# Mutating a minibinder against 4-hydroxy-tetrahydrodipicolinate synthase

The binder covered a mostly helical surface of 4-hydroxy-tetrahydrodipicolinate synthase from Ruminococcus sp., where aromatic and aliphatic side chains lay among polar ones. All structures were computed, and the outcomes were judged from those predictions, not measured.

Target sequence: MGGKGVISVLSNVVPRKTAEICRRFFAGDFAGSRRLQYELLPLVGALFSEVNPIPVKAGMAKLGFCENYLRLPLVPMDEQKAEVLYDLMRKQGCFEGVQV

Starting 77-residue binder: SPFYNAFLVFLAYDPDDDGEPVLMIYIALDEDGRYNVWVLDRDENEYFISTEDSLYDAVREADRVAEDNGARLLFLV

In silico complex, binder last:
């Protein structure tokens, strides 16, 4: 099922920025939408650096939405890759008390 | 098909038409960890565009392809 594409996965960690990409696009602000898409591209790369849903589960757990547990045979995200993901989430403001 | 193994998928829209996308552009990883840029047109024909060393460069190439077809990218899948 293709129901967990980039927008779906990204919206779990930066839902307002994900919605803003679409709002800008459909409002005709293509440059603004493009700029935000490029800003989020490193975070997208980290979220797809392992098989879905391993990275998004780690990100959601770091935000406090769930425990970082997966059904076997899946295991939690590689620790070094997870630290990269958390740094990218931090750069987007994910841990500053306001949903982004 | 590279589409079924896509890492990142874009829909390309004509900015003057809020209808169906004019084409789909997708990026798939190859065995060497490089980024292959592909187009899927409305007739479901797949066209290879390029291989890029970084995700950023692959997305820039997708942008160029969309613009060449009078369209703008929205990453969605």
């Amino acid at each position: 099922m293709g129901g967990k594409g980039v927008i779906s996965v990204l919206s779990n960690v930066v839902p307002r920025k994900t919605a803003e990409i679409c709002r800008r696009f459909f409002a005709g602000d293509f440059a603004g939408s493009r700029r935000l898409q490029y800003e989020l591209l490193p975070l997208v790369g980290a979220l797809f650096s392992e098989v879905n849903p391993i990275p998004v589960k780690a990100g959601m757990a770091k935000l406090g939405f769930c425990e970082n547990y997966l059904r076997l045979p899946l295991v939690p995200m590689d620790e070094q890759k997870a630290e990269v993901l958390y740094d990218l989430m931090r750069k987007q403001g994910c841990f500053e008390g306001v949903q982004v | 098909s590279p589409f079924y193994n896509a890492f990142l998928v874009f829909l390309a829209y004509d900015p003057d038409d809020d209808g169906e996308p004019v084409l789909m552009i997708y990026i798939a990883l190859d065995e060497d960890g490089r980024y292959n840029v592909w187009v899927l047109d409305r007739d479901e024909n797949e066209y290879f565009i390029s291989t890029e060393d970084s995700l950023y460069d692959a997305v820039r190439e997708a942008d160029r392809v969309a613009e060449d077809n009078g369209a703008r990218l929205l990453f969605l899948v």

Each variant was built on, and compared with, the best design so far, called the parent. Mutated residues belong to the binder, and the partners they touch belong to the target.

## 1. Positions 10 and 76

Leucine went in place of Phe10, which grazed Gln37, and isoleucine in place of Leu76, which grazed the target's Gly5 and Val6. By the model, the variant was more likely to bind, and it became the parent. Ile76 packed against Val6, while the binder's Leu10 made no steady contact and its Leu74 left Cys22. Closer hydrophobic packing at 76 may have helped, though neither mutation was tested alone.

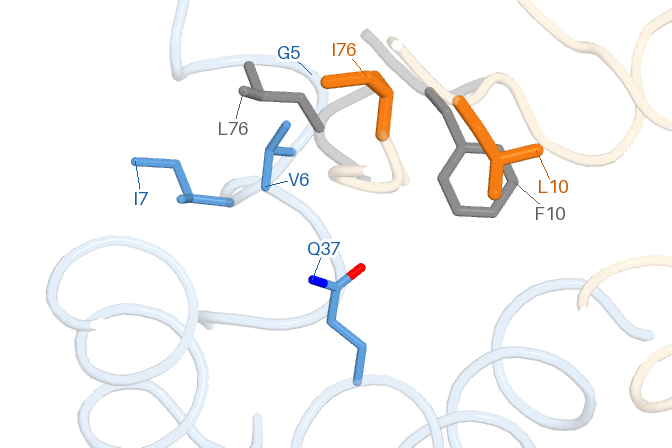
Isoleucine in place of Leu76 and leucine in place of Phe10 near target Gly5, Val6, Ile7 and Gln37, with old side chains gray, new ones orange and target residues blue. Throughout, dashed lines are the polar contacts of just the one model drawn; the text goes by what most predictions agree on, which may be fewer bonds.

## 2. Positions 59 and 75

Alanine in place of Val59, a helix residue against Tyr38 and Leu41, accompanied leucine in place of Phe75, a strand residue against Gln37. The predicted likelihood of binding hardly moved, so the parent stayed. Ala59 lost Leu41 but packed on Tyr38 and hydrogen-bonded to it through the backbone, perhaps an even trade. Leu75 retained both the packing and the backbone hydrogen bond with Gln37.

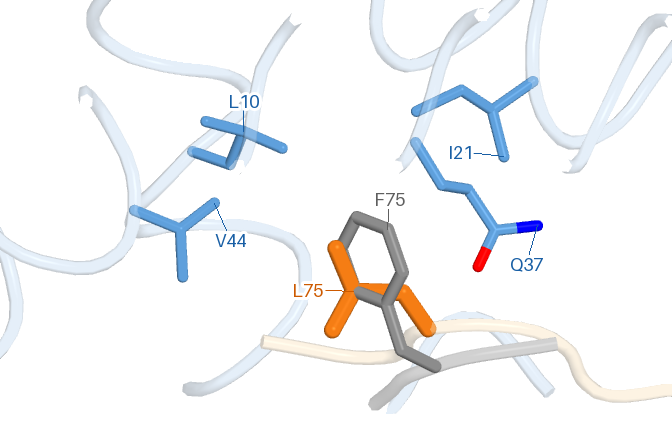
Leucine in place of Phe75, with target Leu10, Ile21, Gln37 and Val44.

## 3. Positions 7 and 77

Two loop residues changed: proline in place of Phe7, which lay against Phe48, and alanine in place of Val77, which lay against Val44. The model found binding about equally likely, and neither mutation was kept. Both positions lost steady contact, but the binder shifted, bringing its Leu8 onto Val44 and its Tyr56 and Phe75 onto Leu41, which may have compensated.

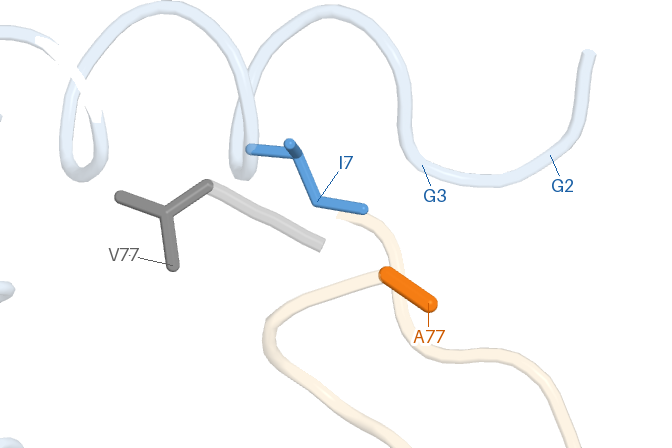
Alanine in place of Val77 near target Gly2, Gly3 and Ile7, with the old binder laid onto the new pose.

## 4. Positions 55 and 74

This variant had asparagine in place of Leu55, the helix residue on Leu41, and phenylalanine in place of Leu74, the strand residue on Phe25 and Phe26. It was far less likely to bind, by the model, and was dropped. No reliable pose emerged. A polar amide may have suited Leu41 poorly, or the larger ring may have crowded the target's phenylalanines.

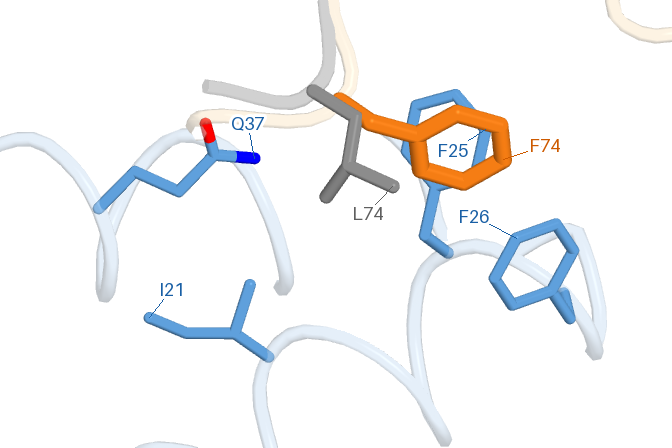
Phenylalanine in place of Leu74, overlaid on the parent's pose, with target Ile21, Phe25, Phe26 and Gln37.

## 5. Positions 74 and 75

Threonine in place of Leu74 and serine in place of Phe75 altered neighbors that packed on Phe25 and Phe26, and on Gln37, respectively. Binding became much less likely in the model, and the parent stood. The binder could not be placed with confidence, plausibly because small hydroxyl side chains left too little nonpolar surface on this strand.

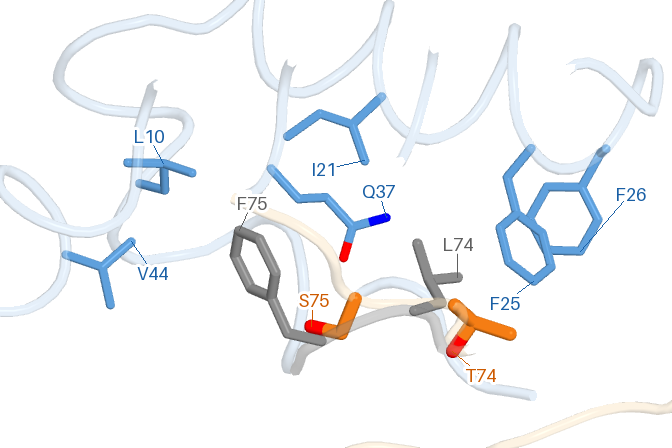
Threonine in place of Leu74 and serine in place of Phe75, overlaid on the parent's pose, with target Leu10, Ile21, Phe25, Phe26, Gln37 and Val44.

## 6. Positions 56 and 74

Arginine went in place of Tyr56, which rested on Tyr38, and lysine in place of Leu74, which rested on Phe25 and Phe26. The model rated this variant far less likely to bind, and it was discarded. Its pose was uncertain. Flexible, charged side chains were probably poor substitutes at one or both aromatic patches.

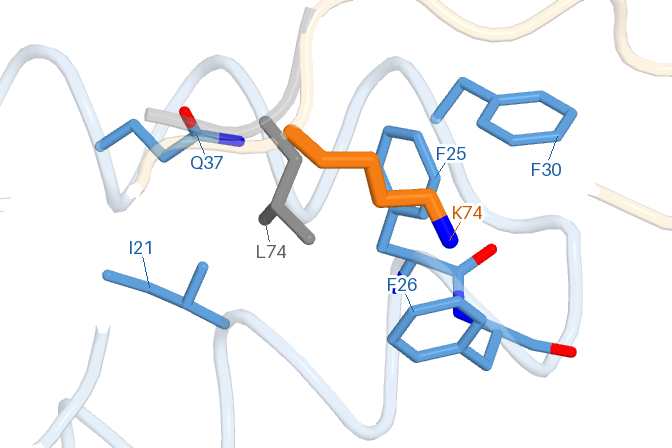
Lysine in place of Leu74, overlaid on the parent's pose, with target Ile21, Phe25, Phe26, Phe30 and Gln37.

## 7. Positions 7, 59 and 76

The mutations were proline in place of Phe7 (against Phe48), alanine in place of Val59 (against Tyr38 and Leu41) and lysine in place of Ile76 (against Val6). By the model, this variant was far more likely to bind, and all three were carried forward.

Lys76 formed backbone-to-backbone hydrogen bonds with Val6 and Ile7. Ala59 again packed on and hydrogen-bonded to Tyr38, while Pro7 only brushed Phe48. The binder's Leu8 settled on Val44 and Phe48, its Asn5 reached Glu50, and its Val77 left Val44. Pro7 and Ala59 had each appeared in neutral variants, so the new backbone pairing was a plausible source of the gain, although the mutations may have acted together.

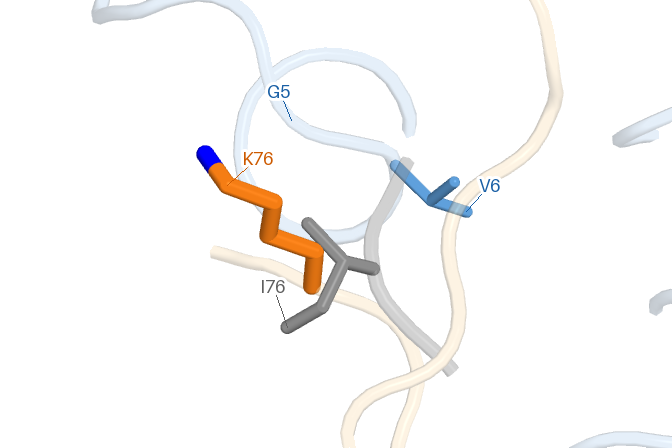
Lysine in place of Ile76, with target Gly5 and Val6.

## 8. Positions 13 and 55

Threonine in place of Tyr13, a strand residue on Phe25, was combined with lysine in place of Leu55, on Leu41. The modelled likelihood of binding fell sharply, leaving the parent unchanged. No dependable pose was found. Losing an aromatic contact or setting a charge against Leu41 could each have been responsible.

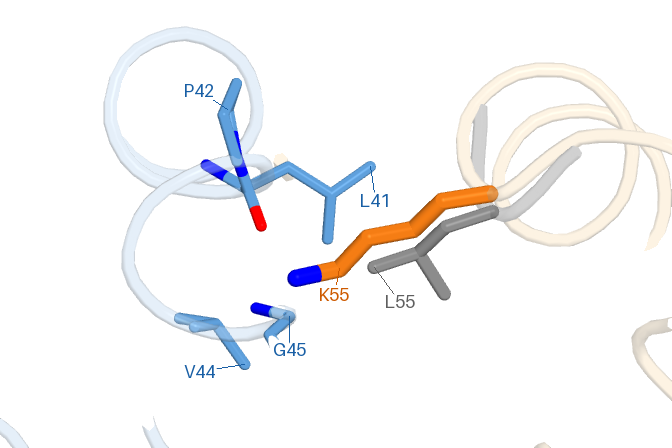
Lysine in place of Leu55, overlaid on the parent's pose, with target Leu41, Pro42, Val44 and Gly45.

## 9. Positions 5 and 8

Glycine went in place of Asn5, a loop residue that packed on Glu50 and hydrogen-bonded to the backbone of Phe48, Ser49 and Val51. Valine went in place of Leu8, on Val44 and Phe48. The model judged the variant more likely to bind, making it the new parent.

The binder's Gly5 only skimmed those partners and its Val77 lost contact with Ile7, but its Val8 held Val44 and Phe48. Its Ala6 gained packing and a backbone-to-backbone hydrogen bond with Phe48. A more flexible loop or a smaller strand residue may have permitted this approach.

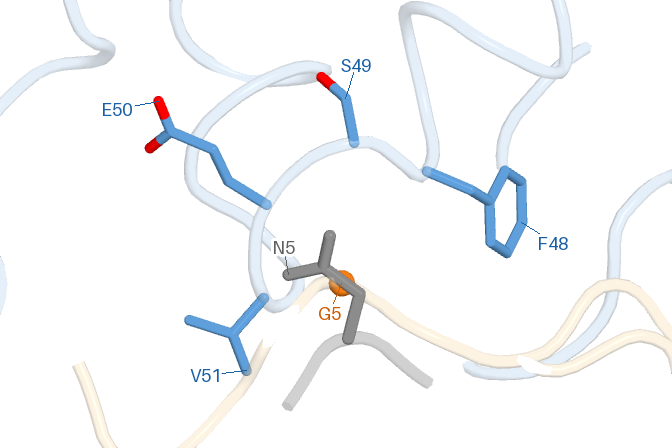
Glycine in place of Asn5, with target Phe48, Ser49, Glu50 and Val51.

## 10. Positions 72 and 76

Glutamate in place of Arg72, which packed on Phe25 and Phe30, came with leucine in place of Lys76, whose backbone paired with Val6 and Ile7. This variant was less likely to bind, by the model, and was not kept. Glu72 retained the packing, and Leu76 retained the hydrogen bonds while also touching the target's Gly5. The contacts did not explain the decline, though both mutations removed a positive charge.

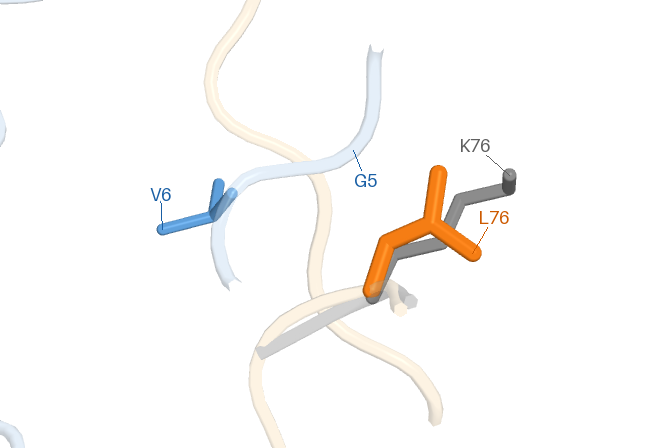
Leucine in place of Lys76, with target Gly5 and Val6.

## 11. Positions 5 and 56

Asparagine went in place of the binder's Gly5, which lightly touched the target from Phe48 to Val51, and aspartate in place of Tyr56, on Tyr38. Predicted binding became far less likely, and the parent remained. The model settled on no convincing pose. Earlier parents had accommodated Asn5, so suspicion fell mainly on the short, charged aspartate replacing an aromatic ring.

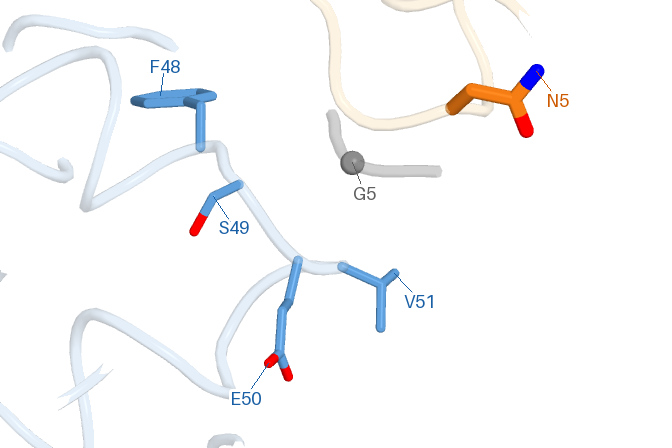
Asparagine in place of Gly5, overlaid on the parent's pose, with target Phe48, Ser49, Glu50 and Val51.

## 12. Positions 9, 56 and 75

This variant carried threonine in place of Val9, which grazed Val6, lysine in place of Tyr56, on Tyr38, and leucine in place of Phe75. In this parent, Phe75 packed against the target's Val6, Ile7, Leu10, Ile21, Gln37, Leu41 and Val44. The model considered the variant much less likely to bind, and it was set aside.

Thr9 made no steady contact, Lys56 merely brushed Tyr38 and Leu41, and Leu75 held only Gln37. Leucine had been tolerated in variant 2, but the phenylalanine now filled a hydrophobic pocket and probably mattered more. Losing Tyr56 may also have contributed.

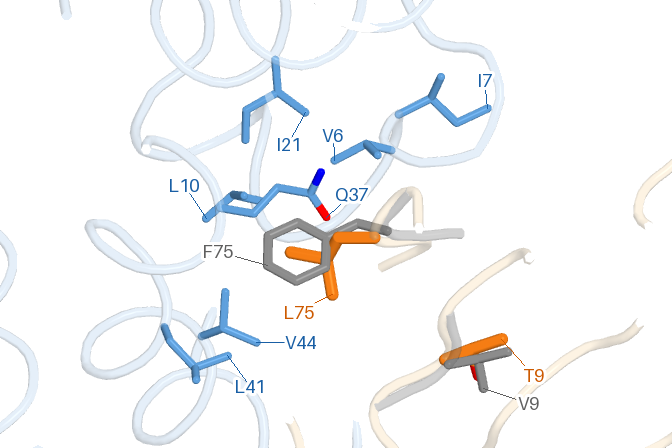
Leucine in place of Phe75 and threonine in place of Val9, with target Val6, Ile7, Leu10, Ile21, Gln37, Leu41 and Val44.

## 13. Positions 3 and 9

Tyrosine went in place of Phe3, a loop residue on Val51, and alanine in place of Val9, which grazed Val6. By the model, the variant was about as likely to bind as the parent, which was retained. Tyr3 touched Val51 only lightly and Ala9 still grazed Val6, suggesting that both contacts were peripheral.

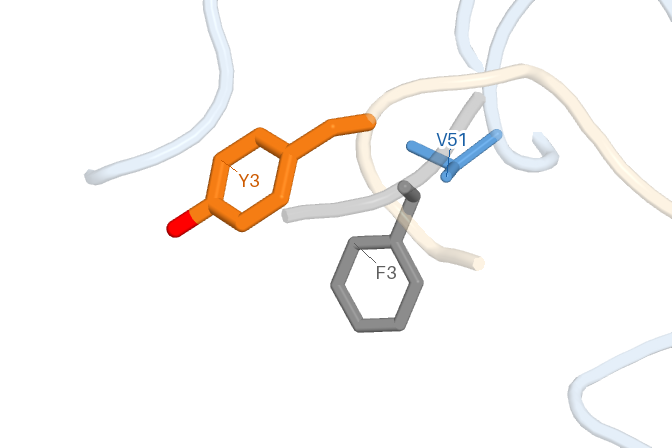
Tyrosine in place of Phe3, with target Val51.

## 14. Positions 6 and 76

Glycine in place of Ala6, which packed and paired backbones with Phe48, was joined by leucine in place of Lys76, paired with Val6 and Ile7. The model made binding far less likely, and neither was adopted.

Both backbone pairings disappeared: Gly6 only skimmed Phe48 and Glu50, and Leu76 simply packed on Val6. The binder's Phe75 also lost the target's Ile7 and Leu10, and its Leu73 lost Arg34. New helix contacts, including a salt bridge from the binder's Glu67 to Arg34, apparently did not make up for this.

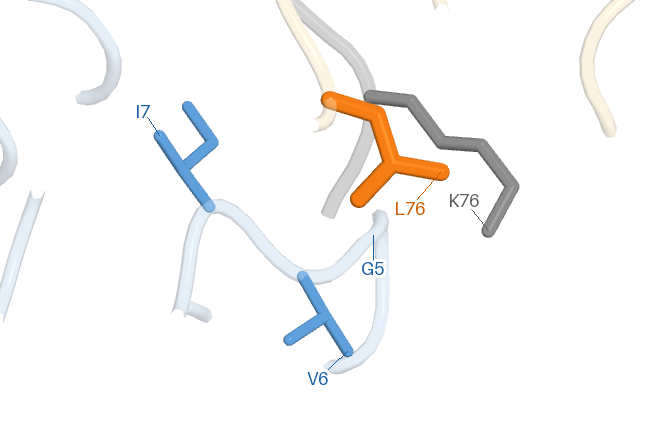
Leucine in place of Lys76, with target Gly5, Val6 and Ile7.

## 15. Positions 6 and 9

Glycine in place of Ala6, the partner of Phe48, was next combined with alanine in place of Val9, beside Val6. The computed likelihood of binding was essentially unchanged, and the parent stayed. Gly6 again lost the hydrogen bond, Ala9 grazed Val6, and the binder's Val77 gained Ile7. This tolerance of Gly6 pointed to Leu76, alone or in combination, as the likelier problem in variant 14.

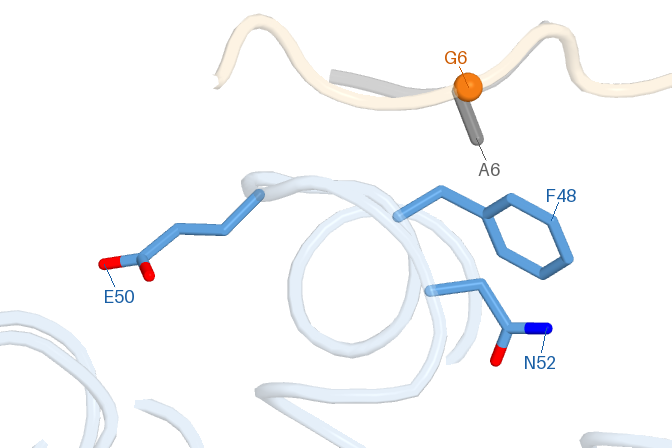
Glycine in place of Ala6, with target Phe48, Glu50 and Asn52.

## 16. Positions 55 and 73

Isoleucine went in place of both Leu55, on Leu41, and Leu73, which packed on Arg34 and hydrogen-bonded to Gln37 through its backbone. The variant was far less likely to bind, by the model, and was rejected. It had no trustworthy pose. Because hydrophobicity was preserved, branching next to the backbone may have disturbed the fit at either site.

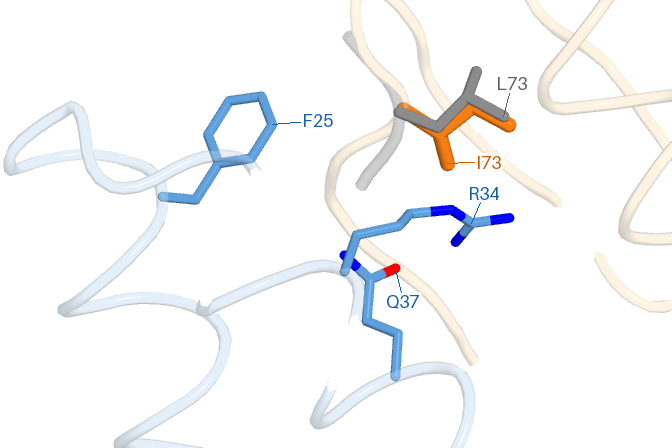
Isoleucine in place of Leu73, overlaid on the parent's pose, with target Phe25, Arg34 and Gln37.

## 17. Positions 4, 8 and 76

The mutations were histidine in place of Tyr4 (grazing Ser49), isoleucine in place of Val8 (on Val44 and Phe48) and proline in place of Lys76 (paired with Val6 and Ile7). Binding was much less likely according to the model, so the parent stood.

His4 and Ile8 preserved the old contacts. Pro76 packed on Val6 without the hydrogen bonds, and the binder's Phe75 lost Ile21. Proline lacks an amide hydrogen and constrains the backbone, which probably prevented the pairing.

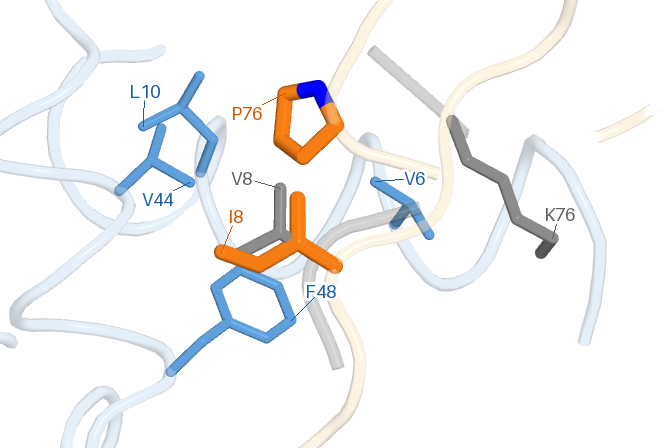
Proline in place of Lys76 and isoleucine in place of Val8, with target Val6, Leu10, Val44 and Phe48 and the old binder laid onto the new pose.

## What the predictions favored

Variant 9 was the best overall, with a confidently modelled interface, and was far more likely to bind than the starting design, by the model. It had acquired Gly5, Pro7, Val8, Leu10, Ala59 and Lys76.

Final sequence: SPFYGAPVVLLAYDPDDDGEPVLMIYIALDEDGRYNVWVLDRDENEYFISTEDSLYDAAREADRVAEDNGARLLFKV

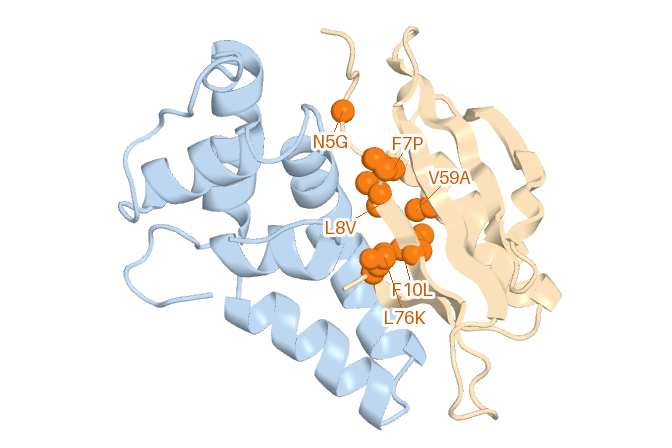
The final complex, with the target pale blue, the binder pale orange and side chains differing from the start as orange spheres.

Since mutations always came in groups, preferences at single positions were inferences. The predictions favored a binder anchored by residues 73 to 76: leucine at 73 against Arg34, leucine at 74 on Phe25 and Phe26, phenylalanine at 75 in the hydrophobic pocket, and lysine at 76 with its backbone paired to Val6 and Ile7. Binder Tyr13, Pro15 and Arg72 covered Phe25 and Phe30.

On the binder's helix, they favored leucine at 55 against Leu41 and an aromatic ring at 56 against Tyr38. Alanine fitted at 59, and Asp63 formed a salt bridge with Arg34. An aliphatic residue at 8 covered Val44 and Phe48, while positions 3, 6 and 9 tolerated some small changes.

The predictions argued against polar or charged replacements at 13, 55, 56, 74 and 75, and against leucine or proline in place of Lys76. Even hydrophobic swaps at 55 and 73 to 75 appeared in much poorer variants, so shape seemed to matter there as well as chemistry.